Q: What chemical problem does this site on a bacterial DUF4202 domain-containing protein pose?

A: It is rich in arginine and lysine, with an exposed tyrosine, leucine and glycine-rich loop, so a minibinder must accommodate positive charge, nonpolar surface and bare backbone together. All structures and binding effects here are predictions from modelled interfaces, not measurements.

Q: The target sequence is: MTSSDPDRERLTAAYVAIDAANAEDPRREAGAGGEELPRELLYGRRMTAWLERLYPEAGTALRLAARAQHIRRWEIPRRDYPDGRTGYLRWRRELQRRHAGHAAAILAGVGYPPETIERVRALLQKQGAGRDPDVARLEDAICLVFLESELTAFVARHPSEKIVEILRKTWVKMTPVGQAAARRLALPEPLGDLLAEALGEAGLASASPEGSNSPGLELPAMRANDKC

The starting binder, our first baseline, is: MKIKDLSKEDKELYLEIIKIYLELREEGLSDKEAKKQGKAEIINRYGVDDNKEMTDFFKKTYDDYLEAYENGEFDLNQ

A model of the two together, with the target as the first chain:
């Protein structure tokens, strides 16, 4: 939605600053060209790419929230907090506080007004989920990054019926726009067949991977670590 | 349950749940609709769909805290 050079320059400066923060992630992951990149840097770029594909008219605050979604996330690992509900709640609240603080500092530094910064903070915290269309658009991008770039690692560690359950849960979180984009993904096998199974669309040739009649199993808390 | 006995983190969650419920009622949702929508919003903010234990915790906590609010256990007006 940026239509002037000054607005685009400020957005670019914000992206550069967010990327610089995430470039400090000591964890590495292979990008599309095969190069190893800091994991949270790559995540922010994937979020921007998906948001641009789904919602090219996205406003500035939504674009900023997508890029900053996991800003400096590695600094607040779940393992530093006690197991159980109290530790989980403390961890999630600290994540929210630190993400909002980092994002606010960067955005103020590049000259965004307080109302834009507060809008970004609200989006990062998913305030108004189910009511705010921008939270739904952000969720679409989150789900598509997961499906395209992260789900394959789960396939190696979990039975097929668990992957089908994950796909069903991910599918229902997306808007029709996100779902249409998910259908067009070129998912590597067996994910394409598993998605068809999750949607009740398995053809005769793709019927029943081994173990498909079992109830889905609970996943470890990996999504909580990856989403915030 | 008594609000004064909650940890800082749980008091903050209680207030967040009540705020969401009241905002939804102000937007015109019925009591039943606001309860259902607010539970979904809390689960989206904090829940982990792939962690049944935590999701069940937030579902139950939402119900318990809203019930406490309805029973007058919120002490802002004392």
């Amino acid at each position: 939605m940026t239509s002037s050079d000054p607005d685009r320059e400020r957005l670019t400066a914000a992206y550069v600053a967010i990327d610089a923060a995430n470039a400090e992630d000591p964890r590495r992951e292979a990008g599309a060209g095969g190069e190893e990149l800091p994991r949270e840097l790559l995540y922010g770029r994937r979020m921007t790419a998906w948001l641009e594909r789904l919602y090219p008219e996205a406003g500035t605050a939504l674009r900023l929230a997508a890029r900053a979604q996991h800003i400096r996330r590695w600094e607040i690992p779940r393992r530093d907090y006690p197991d159980g509900r109290t530790g989980y709640l403390r961890w999630r609240r600290e994540l929210q506080r630190r993400h909002a603080g980092h994002a606010a500092a960067i955005l103020a530094g590049v000259g965004y007004p307080p109302e834009t910064i507060e809008r970004v903070r609200a989006l990062l915290q998913k305030q108004g989920a189910g009511r705010d269309p921008d939270v739904a658009r952000l969720e679409d991008a989150i789900c598509l990054v997961f499906l395209e770039s992260e789900l394959t690692a789960f396939v190696a560690r979990h039975p097929s019926e668990k992957i089908v359950e994950i796909l069903r849960k991910t599918w229902v979180k997306m808007t029709p726009v996100g779902q249409a984009a998910a259908r067009r993904l070129a998912l590597p096998e067996p994910l394409g067949d598993l998605l068809a199974e999750a949607l009740g669309e398995a053809g005769l040739a793709s019927a029943s991977p081994e173990g498909s009649n079992s109830p889905g199993l609970e996943l470890p808390a990996m999504r909580a670590n990856d989403k915030c | 349950m008594k609000i004064k006995d909650l940890s800082k983190e749980d008091k903050e969650l209680y207030l967040e749940i009540i705020k969401i419920y009241l905002e939804l009622r102000e937007e015109g949702l019925s009591d039943k609709e606001a309860k259902k929508q607010g539970k979904a919003e809390i689960i989206n903010r904090y829940g982990v769909d792939d962690n049944k234990e935590m999701t069940d915790f937030f579902k139950k906590t939402y119900d318990d805290y809203l019930e406490a609010y309805e029973n007058g256990e919120f002490d802002l007006n004392q």

What happens when binder Glu9 goes to Gln, Glu23 to Ile, Glu27 to Val and Glu53 to Arg?

A: Glu9 forms a salt bridge with target Arg90, Glu23 and Glu27 with Arg131, and Glu53 has no steady partner. Predicted binding is much weaker, with no reliable pose. Removing four acids probably suits this positive surface poorly.

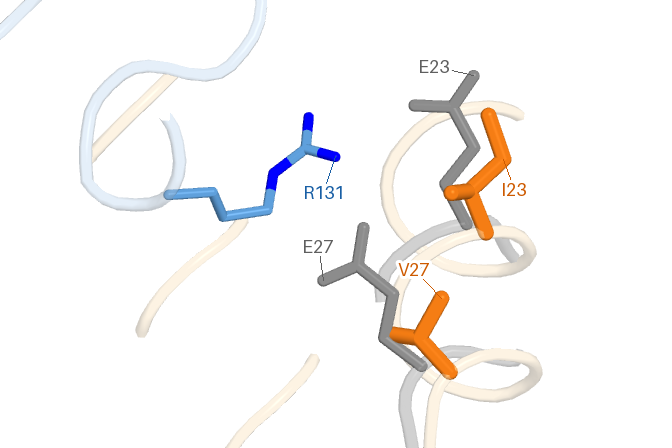
Glu27 to Val and Glu23 to Ile are overlaid on the baseline pose by target Arg131, with old side chains gray, new ones orange and target residues blue. Only one of the repeated predictions is pictured each time, with dashes for its possible hydrogen bonds; the text follows the consensus of the predictions, so the two can differ.

Q: What about Glu16 to Leu and Leu24 to Met?

A: Glu16 pairs with target Arg93, and Leu24 rests against Arg131. The prediction is weaker binding and an uncertain placement, perhaps because leucine cannot keep the salt bridge.

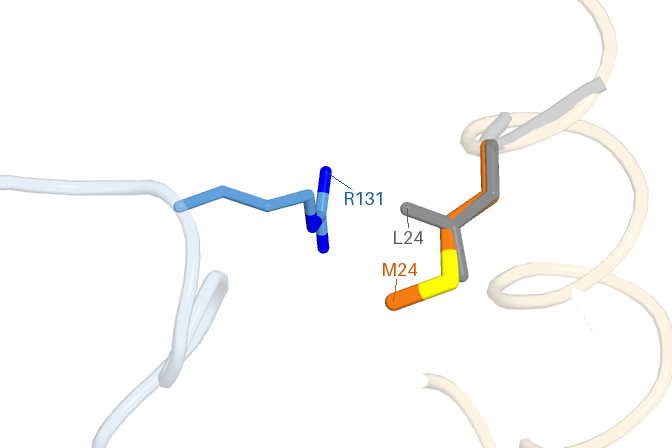
Leu24 to Met is shown with target Arg131.

Q: And Glu12 to His with Phe57 to Trp?

A: Glu12 pairs with target Arg93, while Phe57 lies against Arg85. Predicted binding is about the same, so the baseline stays. His12 packs against Arg93 and Trp57 also reaches Leu89, but the pose shifts, breaking binder Asp10's bridge to Arg85. Gains and losses may cancel.

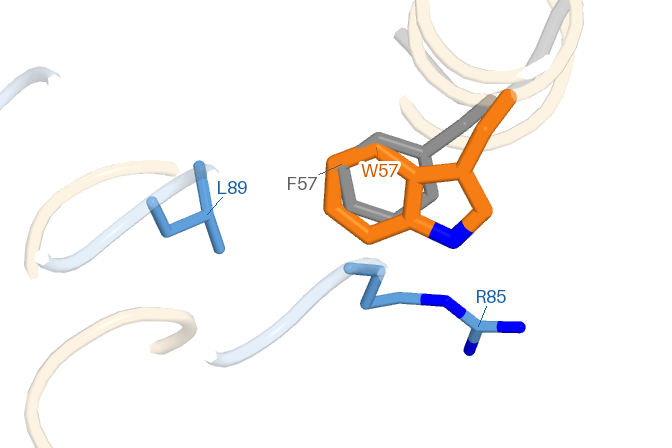
Phe57 to Trp appears with target Arg85 and Leu89.

Q: How do Glu16 to Tyr, Leu24 to Asp, Asn44 to Trp and Asp50 to Asn fare?

A: The old residues meet target Arg93, Arg131, Ala129 and, faintly, the stretch from Leu219 to Arg223, respectively. Much weaker binding is predicted, without a dependable pose. Lost charge pairing or tryptophan's bulk could be responsible.

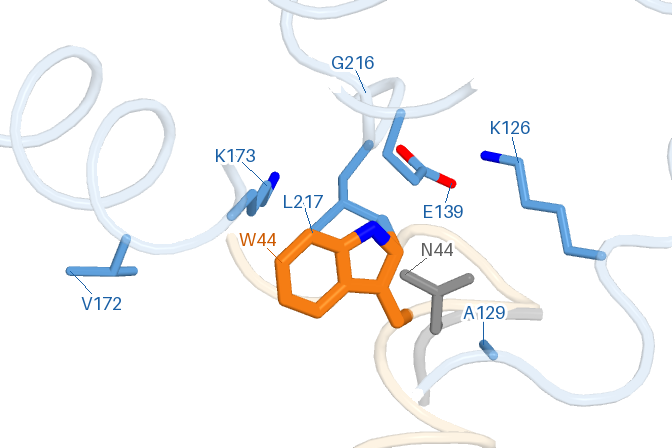
Asn44 to Trp is shown with target residues including Lys126 and Ala129.

Q: What follows from Tyr46 to Leu and Asp50 to Phe?

A: Tyr46 packs against target Leu89 and Arg92 and hydrogen-bonds to Arg93 and, through its backbone, Tyr88. Asp50 only grazes the target. Predicted binding is stronger, and this becomes the baseline. Leu46's backbone bonds to Tyr88 and Arg92, and Phe50 packs against Leu219. Binder Arg45 and Gly47 gain backbone bonds to target Gln96 and Tyr88, though Glu12 loses its bridge. The smaller leucine may let the backbone settle closer, but either mutation could drive the gain.

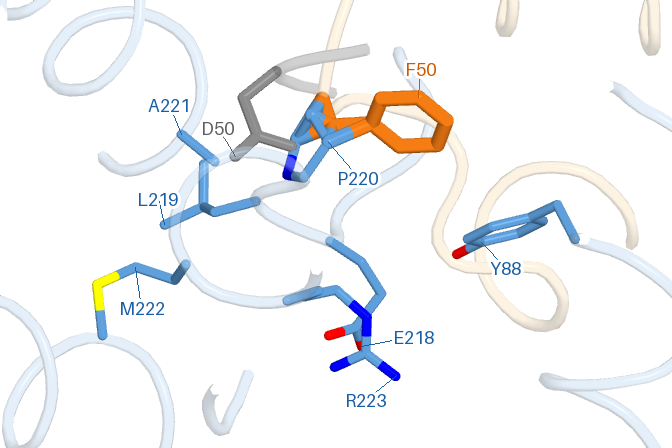
Asp50 to Phe is drawn with target Tyr88 and Glu218 through Arg223.

Q: What about Arg45 to Pro and Phe57 to Tyr?

A: Arg45 bonds to target Gln96 and Lys126 but sits near the like-charged Arg131; Phe57 contacts Arg85. Predicted binding hardly changes, and neither mutation is kept. In a different pose, Pro45 makes little contact and Tyr57 hydrogen-bonds to Arg85. Less repulsion may offset the lost bonds.

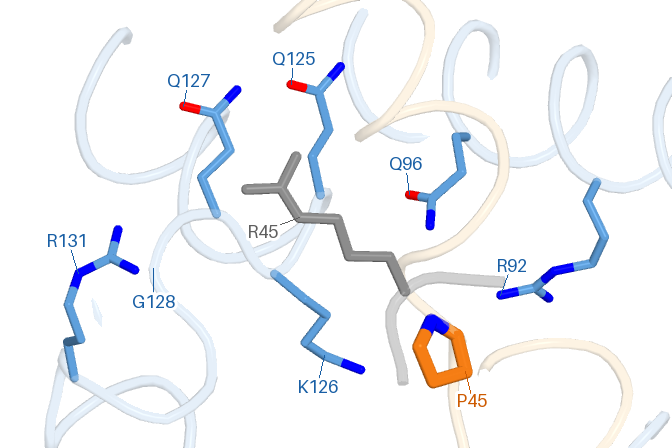
Arg45 to Pro appears with target residues including Gln96, Lys126 and Arg131.

Q: And Glu12 to Ala with Asn51 to Leu?

A: Glu12 now only brushes target Arg93, and Asn51 has no regular partner. Predicted binding is far weaker, with no convincing pose. The contacts do not explain this.

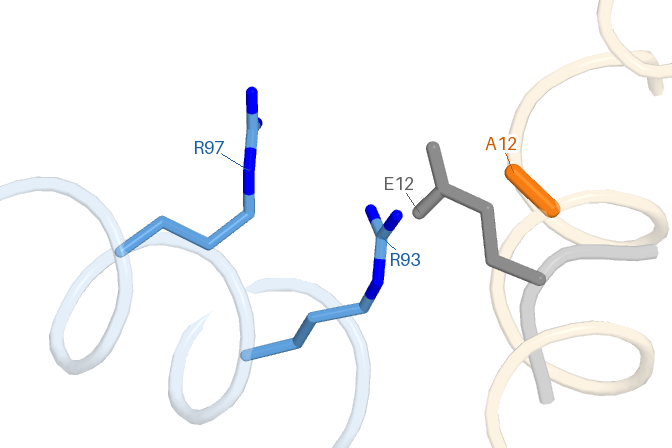
Glu12 to Ala is shown with target Arg93 and Arg97.

Q: How about Leu13 to Ile and Leu24 to Trp?

A: These leucines pack against target Leu89 and Arg131, respectively. Binding is predicted to be weaker, and the placement is unresolved. Both replacements are hydrophobic, so shape may matter here.

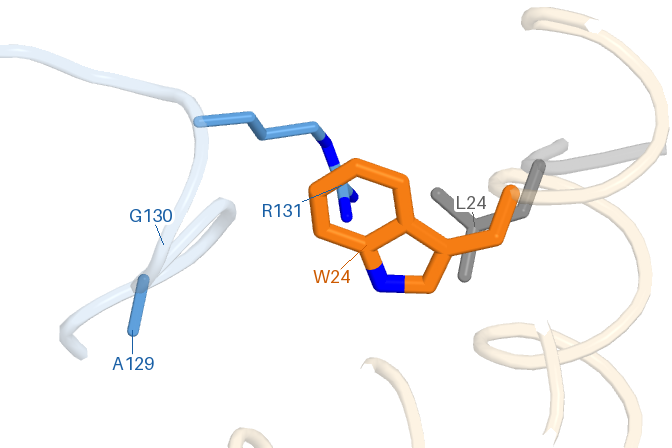
Leu24 to Trp is drawn with target Ala129, Gly130 and Arg131.

Q: What comes of Ile20 to Leu and Asp49 to Asn?

A: Ile20 skims target Arg131; Asp49 pairs with Lys173 and makes a backbone bond to Lys169. This step gives much weaker predicted binding and no trustworthy pose. Asparagine keeps aspartate's shape without its charge, a plausible cause, though Leu20 may contribute.

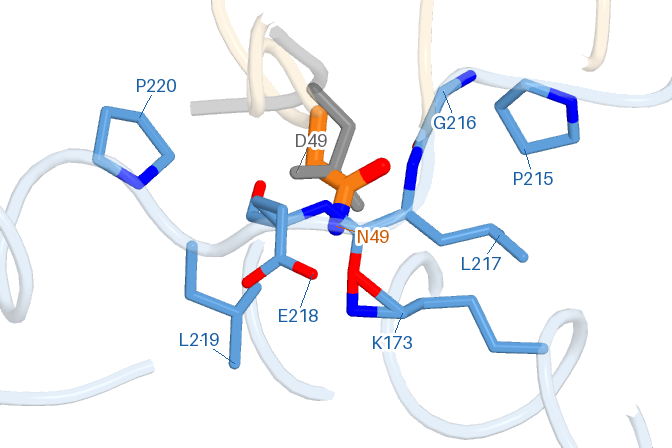
Asp49 to Asn is overlaid on the baseline pose with target residues including Lys173.

Q: What about Glu41 to Ile, Leu46 to Gln, Gly47 to Lys and Phe58 to Trp?

A: Glu41 pairs with target Arg131 and bonds to Gly128's backbone. Leu46 and Gly47 make backbone bonds to Tyr88, and Phe58 covers Arg85, Tyr88 and Leu89. Predicted binding comes out far weaker, with no clear pose. Isoleucine cannot make Glu41's polar contacts, and the larger residues may crowd Tyr88.

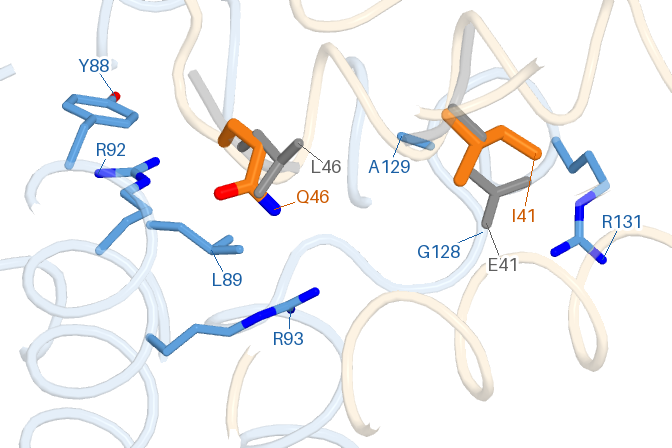
Glu41 to Ile and Leu46 to Gln are overlaid on the baseline pose with target residues including Tyr88, Gly128 and Arg131.

Q: And Gln37 to Met, Asn44 to Thr, Asn51 to Asp and Thr61 to Glu?

A: Gln37 grazes target Gly130 and Arg131, Asn44 contacts Ala129, Asn51 has no steady contact, and Thr61 hydrogen-bonds to Arg85. Predicted binding is much stronger, so all four enter the baseline. Met37 packs against Arg131, Thr44 adds Lys126, and Glu61 forms a salt bridge with Arg85. Asp51 stays unpaired, and binder Asp49 loses its bond to Lys169. Added negative charge and packing probably help, but no mutation earns sole credit.

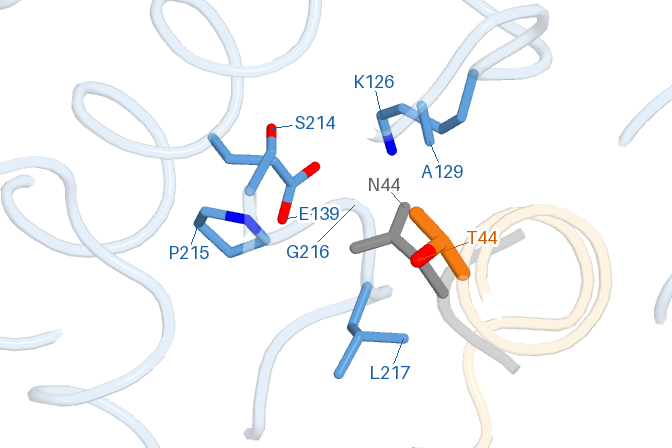
Asn44 to Thr appears with target residues including Lys126 and Ala129.

Q: How do Glu9 to Asp and Glu41 to His fare?

A: Glu9 pairs with target Arg90 and lies against Leu89 and Arg93; Glu41 holds Gly128 and Arg131. The models predict much weaker binding and find no firm pose. Aspartate may be too short, and histidine lacks the negative charge.

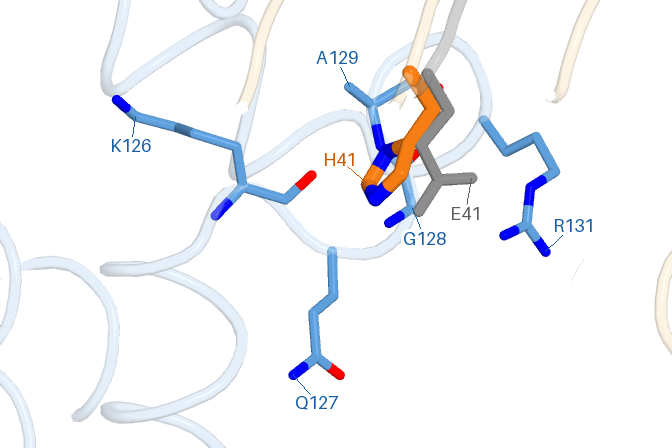
Glu41 to His is overlaid on the baseline pose with target Lys126 through Ala129 and Arg131.

Q: What about Glu9 to Gln, Glu41 to Lys, Asp49 to Lys and Phe58 to Leu?

A: The old residues engage target Arg90, Arg131, Lys173 and Arg85, respectively. Predicted binding is far weaker, leaving the pose uncertain. The new lysines would face positive partners, so repulsion is likely.

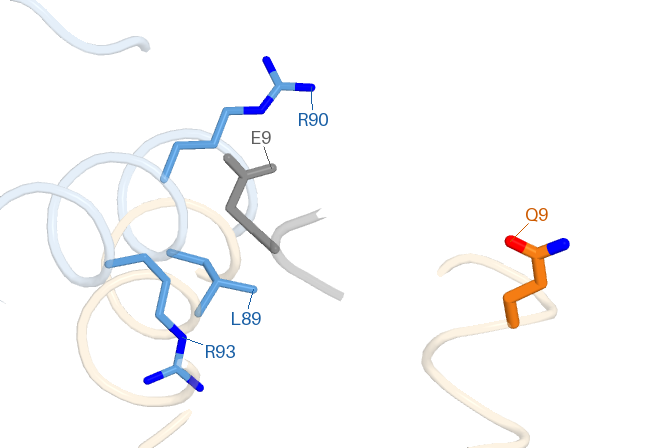
Glu9 to Gln is overlaid on the baseline pose with target Leu89, Arg90 and Arg93.

Q: And Glu41 to Ile with Met54 to Tyr?

A: Glu41 grips the target's Gly128 and Arg131, while Met54 packs against Arg85 and Tyr88. Much weaker binding is expected, with no reliable placement. Every Glu41 replacement accompanies a large loss, suggesting its acid matters, though it never changes alone.

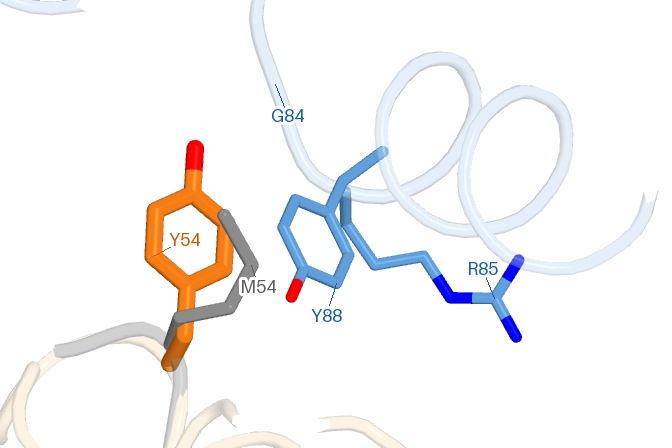
Met54 to Tyr is overlaid on the baseline pose with target Gly84, Arg85 and Tyr88.

Q: What follows from Glu27 to Asp and Val48 to Ala?

A: Glu27 pairs with target Arg131, and Val48 packs against Tyr88. Stronger binding is predicted, and both mutations are kept. Ala48 retains the packing and adds a backbone bond to Tyr88, while Asp27 and binder Met37 lose contact with Arg131. A closer approach to Tyr88 may outweigh those losses.

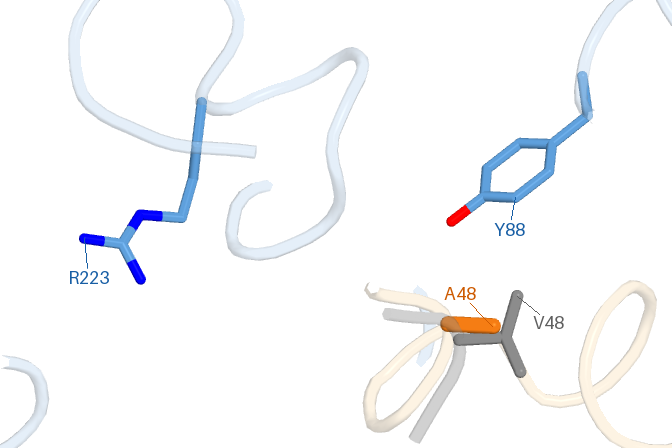
Val48 to Ala is shown with target Tyr88 and Arg223.

Q: Which design is best overall?

A: This latest baseline, with much stronger predicted binding than the start and a confidently modelled interface: MKIKDLSKEDKELYLEIIKIYLELREDGLSDKEAKKMGKAEIITRLGADFDKEMTDFFKKEYDDYLEAYENGEFDLNQ

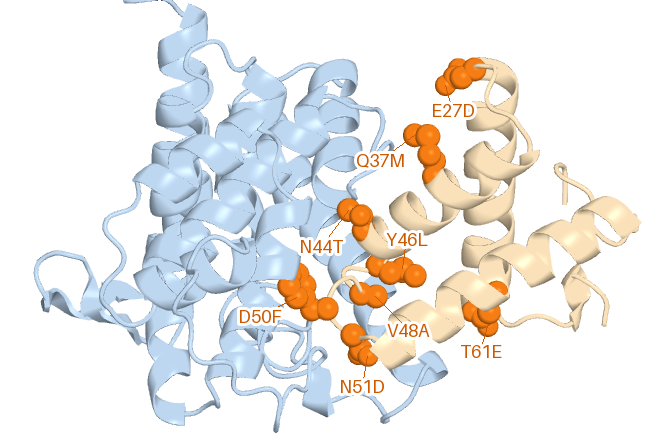
The final complex shows the target in pale blue, the binder in pale orange and the changed side chains as orange spheres.

Q: What does this target want from a binder?

A: The predictions favor acids facing its positive residues: binder Asp10 and Glu61 at Arg85, Glu16 at Arg93, Glu23 and Glu41 at Arg131, and Asp49 at Lys173, with Glu9 beside Arg90. They favor Leu46, Gly47 and a small Ala48, whose backbones bond to target Tyr88. Hydrophobic Met54, Phe57 and Phe58 cover the target patch around Arg85, Leu24 rests on Arg131, and Phe50 ends up against Lys169, Thr170 and Lys173.

Position 57 appears to tolerate other aromatics, and Glu27's salt bridge seems dispensable. Because mutations come in groups, the cautions are inferences: avoid neutralizing or reversing the acids at 9, 16, 41 and 49, and avoid extra bulk at 47, 54 and 58, near target Tyr88.